# Nanobody changes against an actinomycete antibiotic biosynthesis monooxygenase

Target, an antibiotic biosynthesis monooxygenase from Actinomycetes (possibly one domain of it): MFVSINHLGVPDGRENEISSRFDQVKGHLEKAGGFLRFRLLRPQSEGAKWLVYTEWETAADYDSWKNSPLFGRMHPHHGSPHDAPISASAEVVTYDVVTDCAP

Starting nanobody, numbered sequentially along the chain: QVQLVETGGGSVQAGDSLTLSCAASERISSFTAVGWYRQVPGKEREPVAALVIKNGATNYADSVEGRFTISRDNAKNTMYLRMSSLKPEDTAVYYCAAISNRFFPLFYAYWGQGTQVTVSS

Predicted complex (target, then binder):
Amino acid sequence: MFVSINHLGVPDGRENEISSRFDQVKGHLEKAGGFLRFRLLRPQSEGAKWLVYTEWETAADYDSWKNSPLFGRMHPHHGSPHDAPISASAEVVTYDVVTDCAP
Amino acid sequence: QVQLVETGGGSVQAGDSLTLSCAASERISSFTAVGWYRQVPGKEREPVAALVIKNGATNYADSVEGRFTISRDNAKNTMYLRMSSLKPEDTAVYYCAAISNRFFPLFYAYWGQGTQVTVSS
Repeated sequence: MFVSINHLGVPDGRENEISSRFDQVKGHLEKAGGFLRFRLLRPQSEGAKWLVYTEWETAADYDSWKNSPLFGRMHPHHGSPHDAPISASAEVVTYDVVTDCAP
Repeated sequence: QVQLVETGGGSVQAGDSLTLSCAASERISSFTAVGWYRQVPGKEREPVAALVIKNGATNYADSVEGRFTISRDNAKNTMYLRMSSLKPEDTAVYYCAAISNRFFPLFYAYWGQGTQVTVSS
């Protein structure tokens, strides 16, 4: 089991926009081979990063999604060429799951 | 912050060749994919060609396969669309695009401003 967590700096006032943007990717993720779970985590502490958690059966499944051909995913409708990312920072860190427990 | 600038558009005759260039403000190797789209007035923007950075795989629209070639030059930080055997139906505004996975699992597209290609019969 393989985990990727992207640590996002989200500017004040952009919280609803970050939630909306990630809602758009859920349908594609649910169809991805080896995809297990997505969570968007809002920090409880002031100044902390938002976390974009994804869980995969294998690192290879994660790599396949990360590097997948996007030709068919690029819609004829798109935002402004100058649209900025929803955050000022992004840092992806990956993990192997050492132990887990579920009800 | 990523800027893409298309050049090389213009007016040509049917059967001519033309090469479009797209200069990027960041290294081409930092993107997941790069590509070209085109738009005819009154129609939706359509894909023309794409190049996956990691493995070099290319895809072309059926209408341009065998006539158009997407390529890149990492040293010049530029991607290209070589268009040969041009037809009047290739007349459009051509846009370059770059796809980043920096905000994984979101894929974020950066677009150029477009360059006009006009092919006269």

Every structure and effect described here came from prediction, and no binding was measured.

## The CDR3 loop

The first candidate put phenylalanine in place of the nanobody's Ala97, glutamine in place of Arg102 and isoleucine in place of Phe107. It ranked worse than the start and could not be placed reliably on the target. Phe107 had rested against the target's Trp65, Lys66 and Leu70, which a smaller side chain may have covered poorly, though any of the changes could have been responsible.

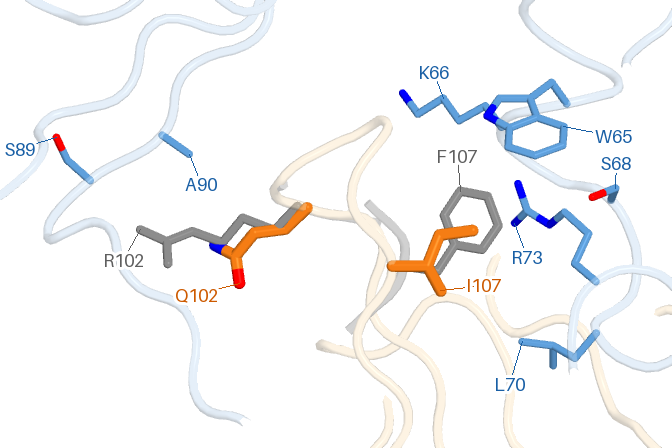
Isoleucine for Phe107 and glutamine for Arg102 near target Trp65, Lys66, Leu70 and Ala90, with old side chains gray, new ones orange and target residues blue. Only one of the repeated predictions is pictured each time, with dashes for its possible hydrogen bonds; the text counts only contacts that most of the models share.

With serine in place of Arg102, phenylalanine in place of Pro105 and phenylalanine in place of Tyr108, computed binding went down. No dependable pose emerged. Pro105 had sat among the target's Phe22, Leu29, Phe38, Val52 and Thr54, a largely hydrophobic pocket that a phenyl ring might overfill.

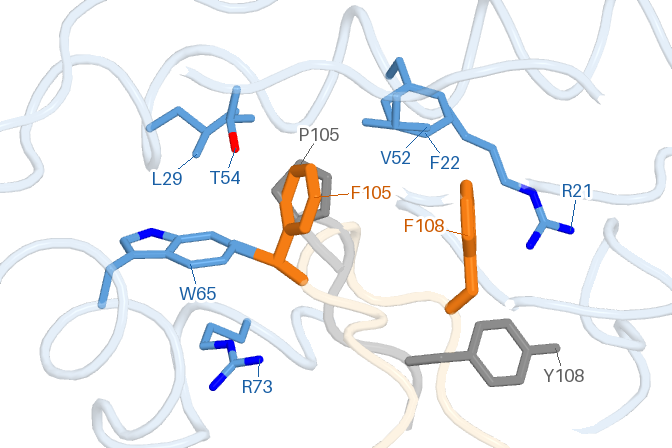
Phenylalanine for Pro105 and Tyr108, with target Arg21, Phe22, Leu29 and Trp65.

Isoleucine in place of Asn101, together with arginine in place of Tyr110, also ranked lower. The original residues had only grazed the target's Lys66 and Pro85, respectively, so their contacts did not explain why the pose became uncertain.

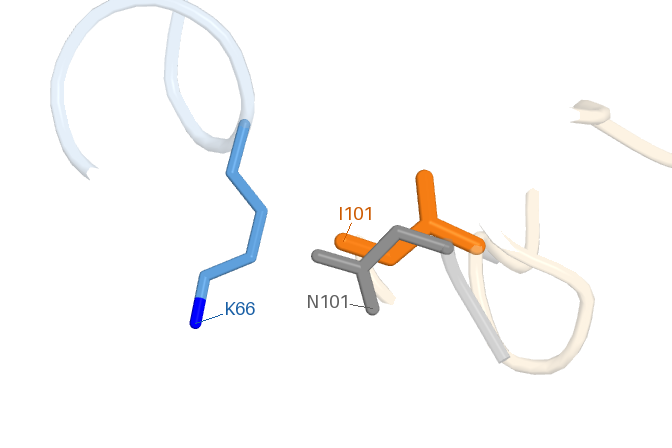
Isoleucine for Asn101 beside target Lys66.

The next candidate carried glycine in place of Ala97, tyrosine in place of Arg102 and histidine in place of Phe107, and was predicted to weaken binding. Its position on the target was unresolved. Arg102 had hydrogen-bonded to the target's Asn6 through its backbone, which tyrosine could also do in principle, so the cause remained open.

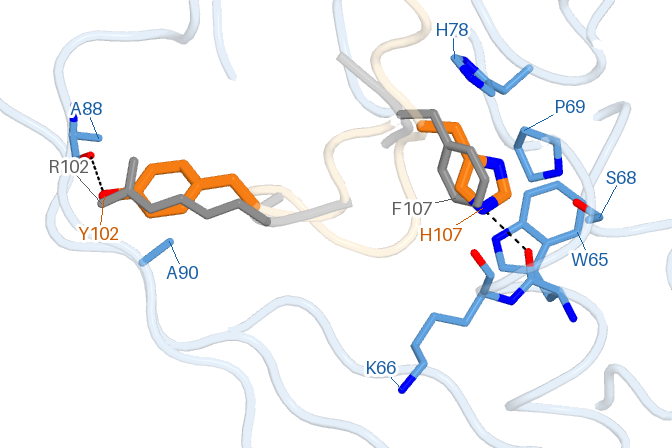
Histidine for Phe107 and tyrosine for Arg102, with target Trp65, Lys66, Ala88 and Ala90.

Histidine in place of both Phe104 and Pro105 ranked worse, again without a trustworthy pose. Phe104 had lain against the target's Trp56, Tyr62, Trp65 and Lys66, next to the pocket holding the proline. Polar rings were probably a poor match for this mostly nonpolar surface.

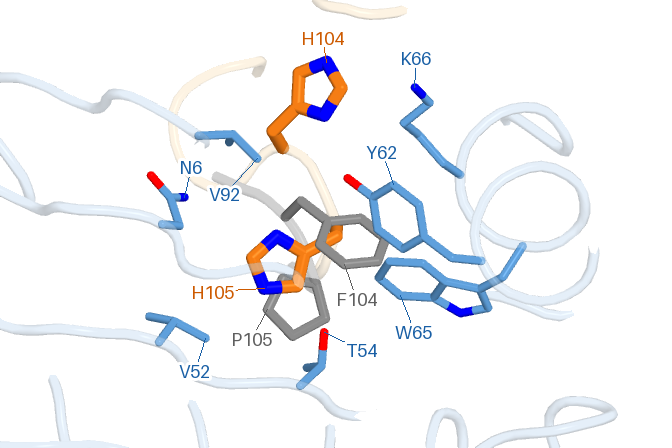
Histidine for Phe104 and Pro105, with target Asn6, Thr54, Tyr62 and Trp65.

Computed binding went up sharply with threonine in place of Asn101, histidine in place of Phe107 and aspartate in place of Tyr108. The pose shifted, and Thr101 settled against the target's Lys66. His107 kept an aromatic ring against Trp65 while adding hydrogen bonds to the target backbone at Trp65 and Lys66. Asp108 traded the tyrosine's contacts with Ala84 and Pro85 for a salt bridge to the target's Arg21.

These polar pairings plausibly drove the gain, but none was isolated, and His107 had already appeared in a lower-ranking candidate. All three changes were carried forward.

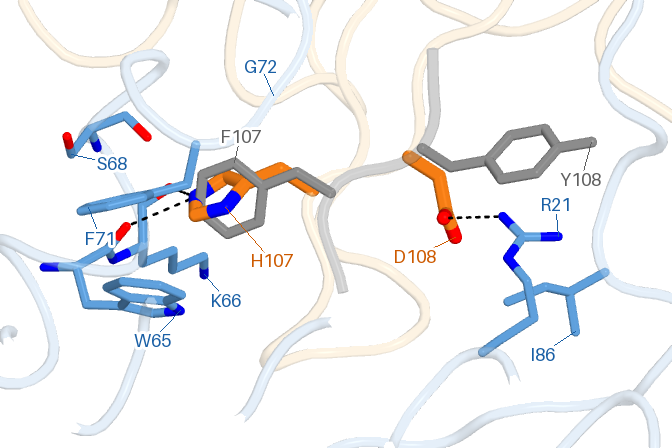
Histidine for Phe107 and aspartate for Tyr108, with target Arg21, Trp65 and Lys66.

## CDR3 and the neighbouring loops

Isoleucine in place of Val34, glutamate in place of Leu106 and leucine in place of Tyr110 ranked far below the best design so far, leaving no credible pose. Of the replaced residues, only Leu106 had made substantial contact, with the target's Arg21, Phe22 and Val25. Even with an arginine nearby, burying a carboxylate against the latter two would probably be costly.

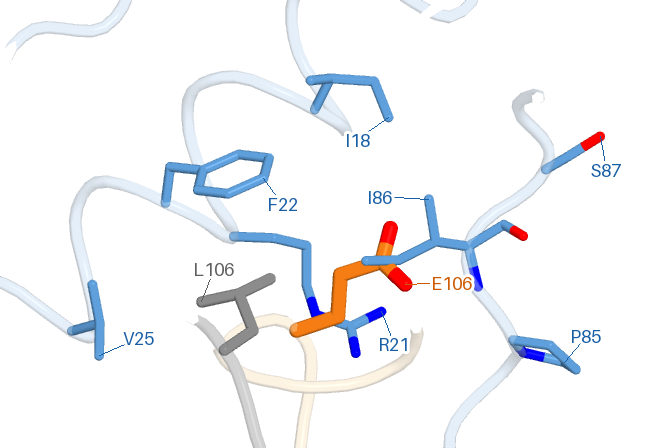
Glutamate for Leu106, overlaid on the earlier pose, with target Arg21, Phe22 and Val25.

Alanine in place of Gly35 and glycine in place of Ala50 left the ranking about level. Ala35 only brushed the target's Leu70, and Gly50 gave up the alanine's contact with Met74, while the nanobody's Asn59 regained one with Phe71. These small exchanges may have balanced out, and neither change was kept.

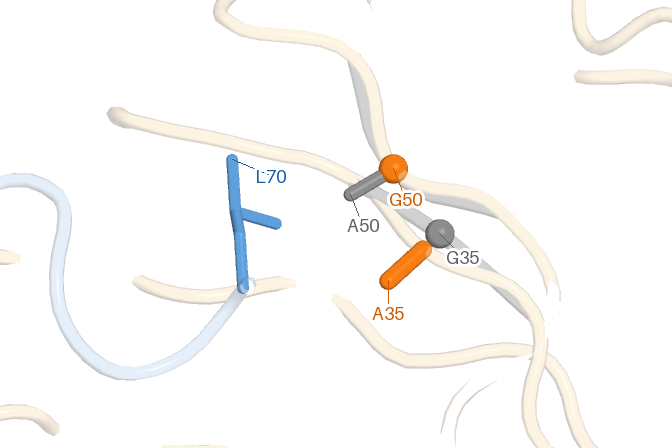
Glycine for Ala50 and alanine for Gly35 near target Leu70, with the old binder overlaid on the new pose.

Asparagine in place of Phe103 and tryptophan in place of Phe104 were predicted to weaken binding greatly, and the complex could not be modelled with confidence. Phe103 had covered the target's Leu8, Ile86, Ala88 and Ala90. Phe104 had been closely surrounded by Trp56, Tyr62, Trp65 and their neighbours, perhaps leaving no room for an indole.

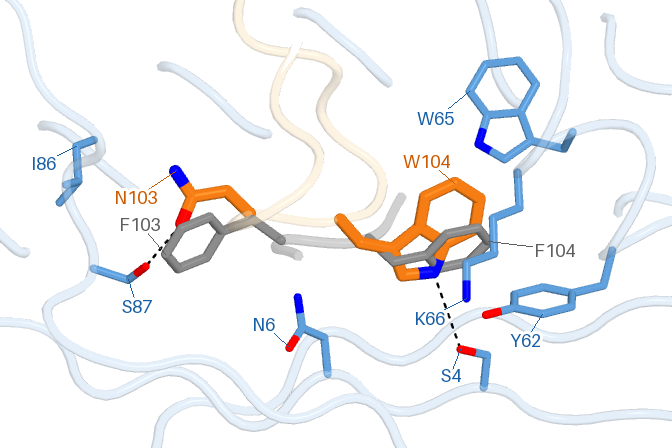
Tryptophan for Phe104 and asparagine for Phe103, with target Tyr62, Trp65 and Ile86.

When asparagine in place of Phe103 came instead with serine in place of Ala33, the candidate ranked higher and became the best design so far. Asn103 exchanged the ring's hydrophobic contacts for a hydrogen bond to the target's Ser87, while Ser33 made no lasting contact. The pose shifted, bringing the nanobody's Pro47, Val52 and Lys54 against the target's Phe71, Pro69 and Asn67, respectively. The credit could not be divided, but the result pointed to Trp104 as the main liability in the previous candidate.

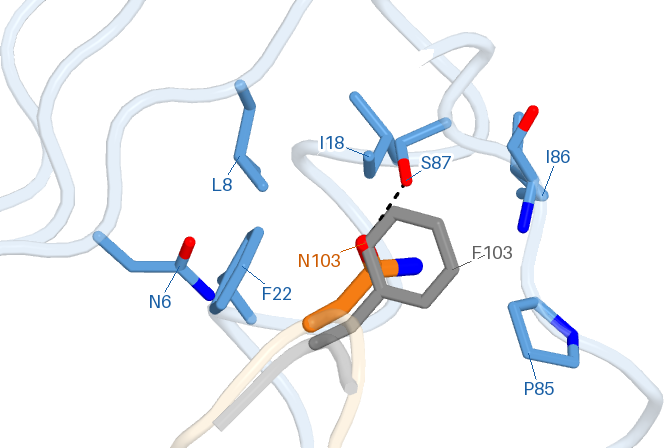
Asparagine for Phe103, with target Leu8, Ile86 and Ser87.

## The target's pocket and its rim

Computed binding fell steeply with lysine in place of Phe104, histidine in place of Asp108 and leucine in place of Ala109. No reliable pose remained. The changes introduced a charge where the phenyl ring had met the target's aromatics, and removed the acidic partner of its Arg21. Ala109 had made backbone hydrogen bonds with the target's His82 to Ala84, where extra bulk may also have interfered.

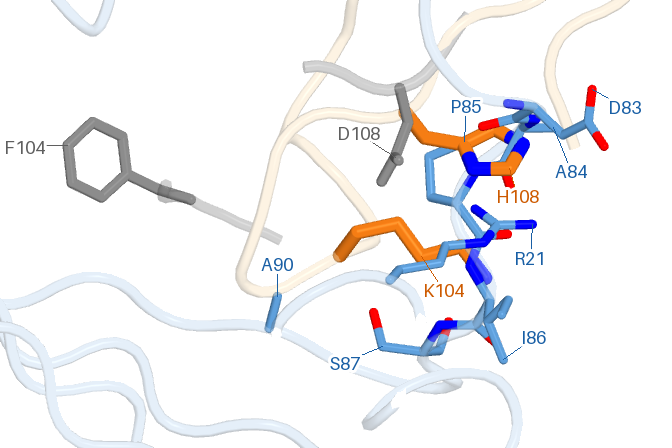
Lysine for Phe104 and histidine for Asp108, overlaid on the earlier pose, with target Arg21, Ala84 and Pro85.

A candidate with lysine in place of Arg102 and tryptophan in place of Tyr110 ranked worse. Lys102 kept the backbone bond to the target's Asn6 but lost the hydrogen bonds that arginine had by now formed with Ser87 and Ala88. This suggested that the guanidinium group offered more than a positive charge. However, Trp110 also lost the tyrosine's contacts with the target's Ala84 and Pro85, and a salt bridge from the nanobody's Lys54 to the target's Asp63 disappeared.

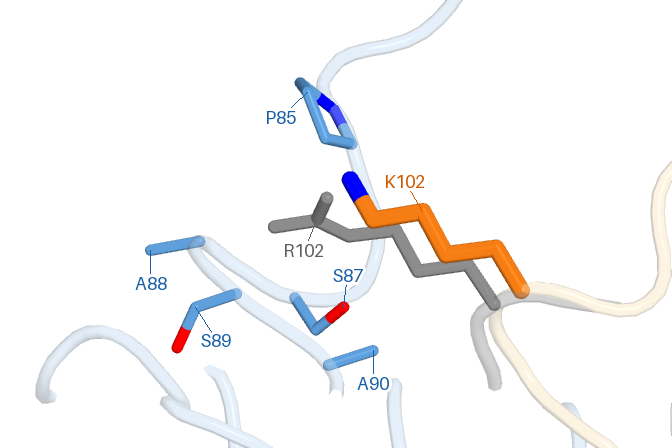
Lysine for Arg102, with target Ser87, Ala88 and Ala90.

Tyrosine in place of Phe104 and glycine in place of Leu106 ranked far lower, with no convincing placement on the target. The added hydroxyl may have been hard to accommodate among the target's aromatics, while glycine left no side chain to cover its Phe22 and Val25.

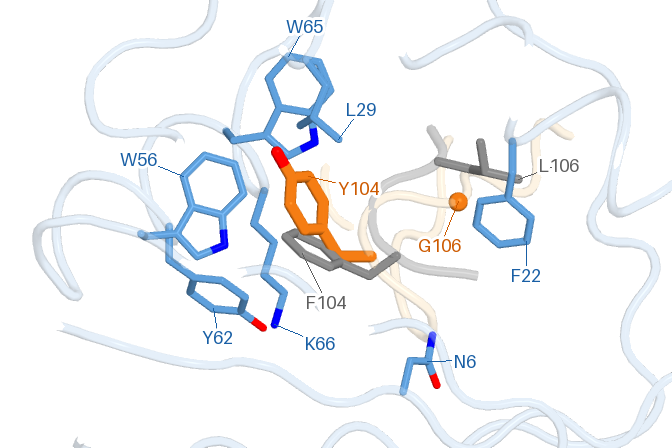
Tyrosine for Phe104 and glycine for Leu106, overlaid on the earlier pose, with target Phe22, Trp56, Tyr62 and Trp65.

A large drop in computed binding followed asparagine in place of Thr32 and glutamate in place of Pro105. The pose was again uncertain. Thr32 had touched the target's Lys66, while Pro105 had nestled against Phe22, Leu29, Phe38 and Trp65. Glutamate would bring a charge into that pocket and remove a ring that probably helped shape the loop.

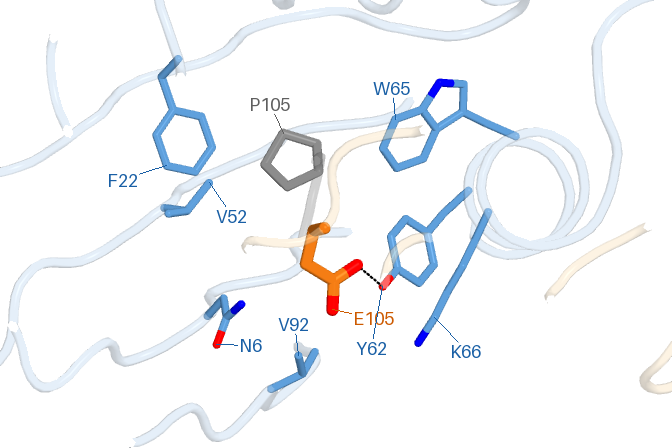
Glutamate for Pro105, with target Phe22, Val52 and Trp65.

## The outer contacts

With arginine in place of Ile99 and tyrosine in place of Asn103, the candidate ranked far worse. Tyr103 recovered the hydrophobic contacts that phenylalanine had once made and hydrogen-bonded to the target backbone at Ile86 and Ala88. Yet both position 103 and the neighbouring Arg102 lost their bonds to the target's Ser87. Arg99 lay against the target's Leu70, whereas isoleucine had met Pro81. Either the lost bonds or a charge beside leucine may have outweighed the added packing.

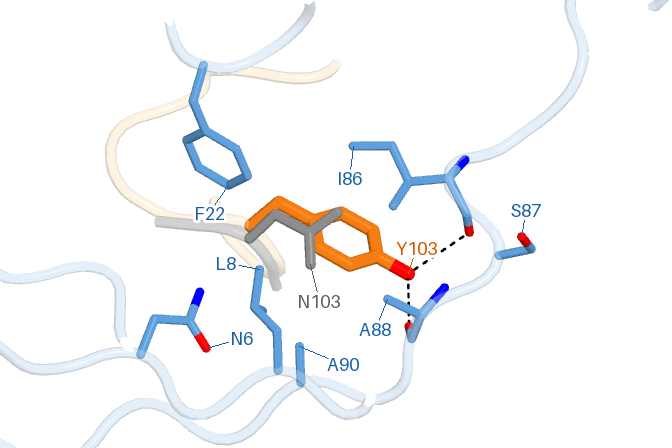
Tyrosine for Asn103, with target Leu8, Ile86, Ser87 and Ala88.

Isoleucine in place of both Asn59 and Leu106 was predicted to strengthen binding, and both changes were kept. Ile106 met the same target residues as leucine had: Arg21, Phe22 and Val25. Ile59, in CDR2, retained the contact with the target's Phe71 and added Pro69, which the nanobody's Ser33 and Ile99 now reached too. Fuller coverage of this hydrophobic loop was a plausible source of the gain, although His107 lost its bond to the target's Lys66.

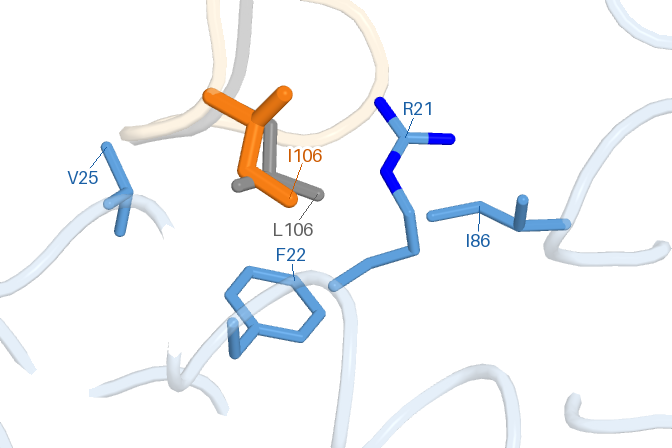
Isoleucine for Leu106, with target Arg21, Phe22 and Val25.

## What the target wants from a binder

That candidate was the best overall, ranking far above the start with a confidently predicted interface. It carried Ser33, Ile59, Thr101, Asn103, Ile106, His107 and Asp108.

Final sequence: QVQLVETGGGSVQAGDSLTLSCAASERISSFTSVGWYRQVPGKEREPVAALVIKNGATIYADSVEGRFTISRDNAKNTMYLRMSSLKPEDTAVYYCAAISTRNFPIHDAYWGQGTQVTVSS

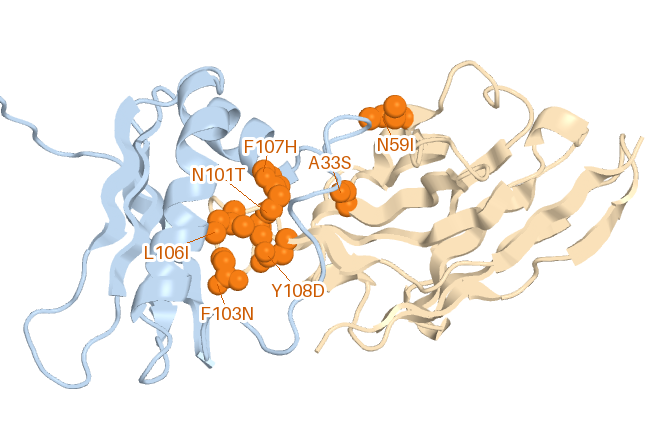
The final complex, with the target pale blue, the nanobody pale orange and side chains that differ from the start as orange spheres.

The predictions favored a hydrophobic CDR3 tip: Phe104 against the target's Trp56, Tyr62 and Trp65, Pro105 against Phe22, Leu29 and Phe38, and a branched aliphatic residue at 106 against Phe22 and Val25. Around it they favored specific polar partners, with Arg102 and Asn103 bonding to the target's Ser87, His107 to the backbone of Trp65, and Asp108 pairing with Arg21. Farther out, they favored the nanobody's Thr101 beside the target's Lys66, and its Ile59 and Ile99 over the loop from Pro69 to Met74.

The predictions argued against charge at binder positions 104 to 106, larger or more polar side chains at 104 and 105, and glycine at 106. Every candidate that replaced Arg102, Phe104 or Pro105 ranked lower, although changes always came in groups, so each single preference remains an inference.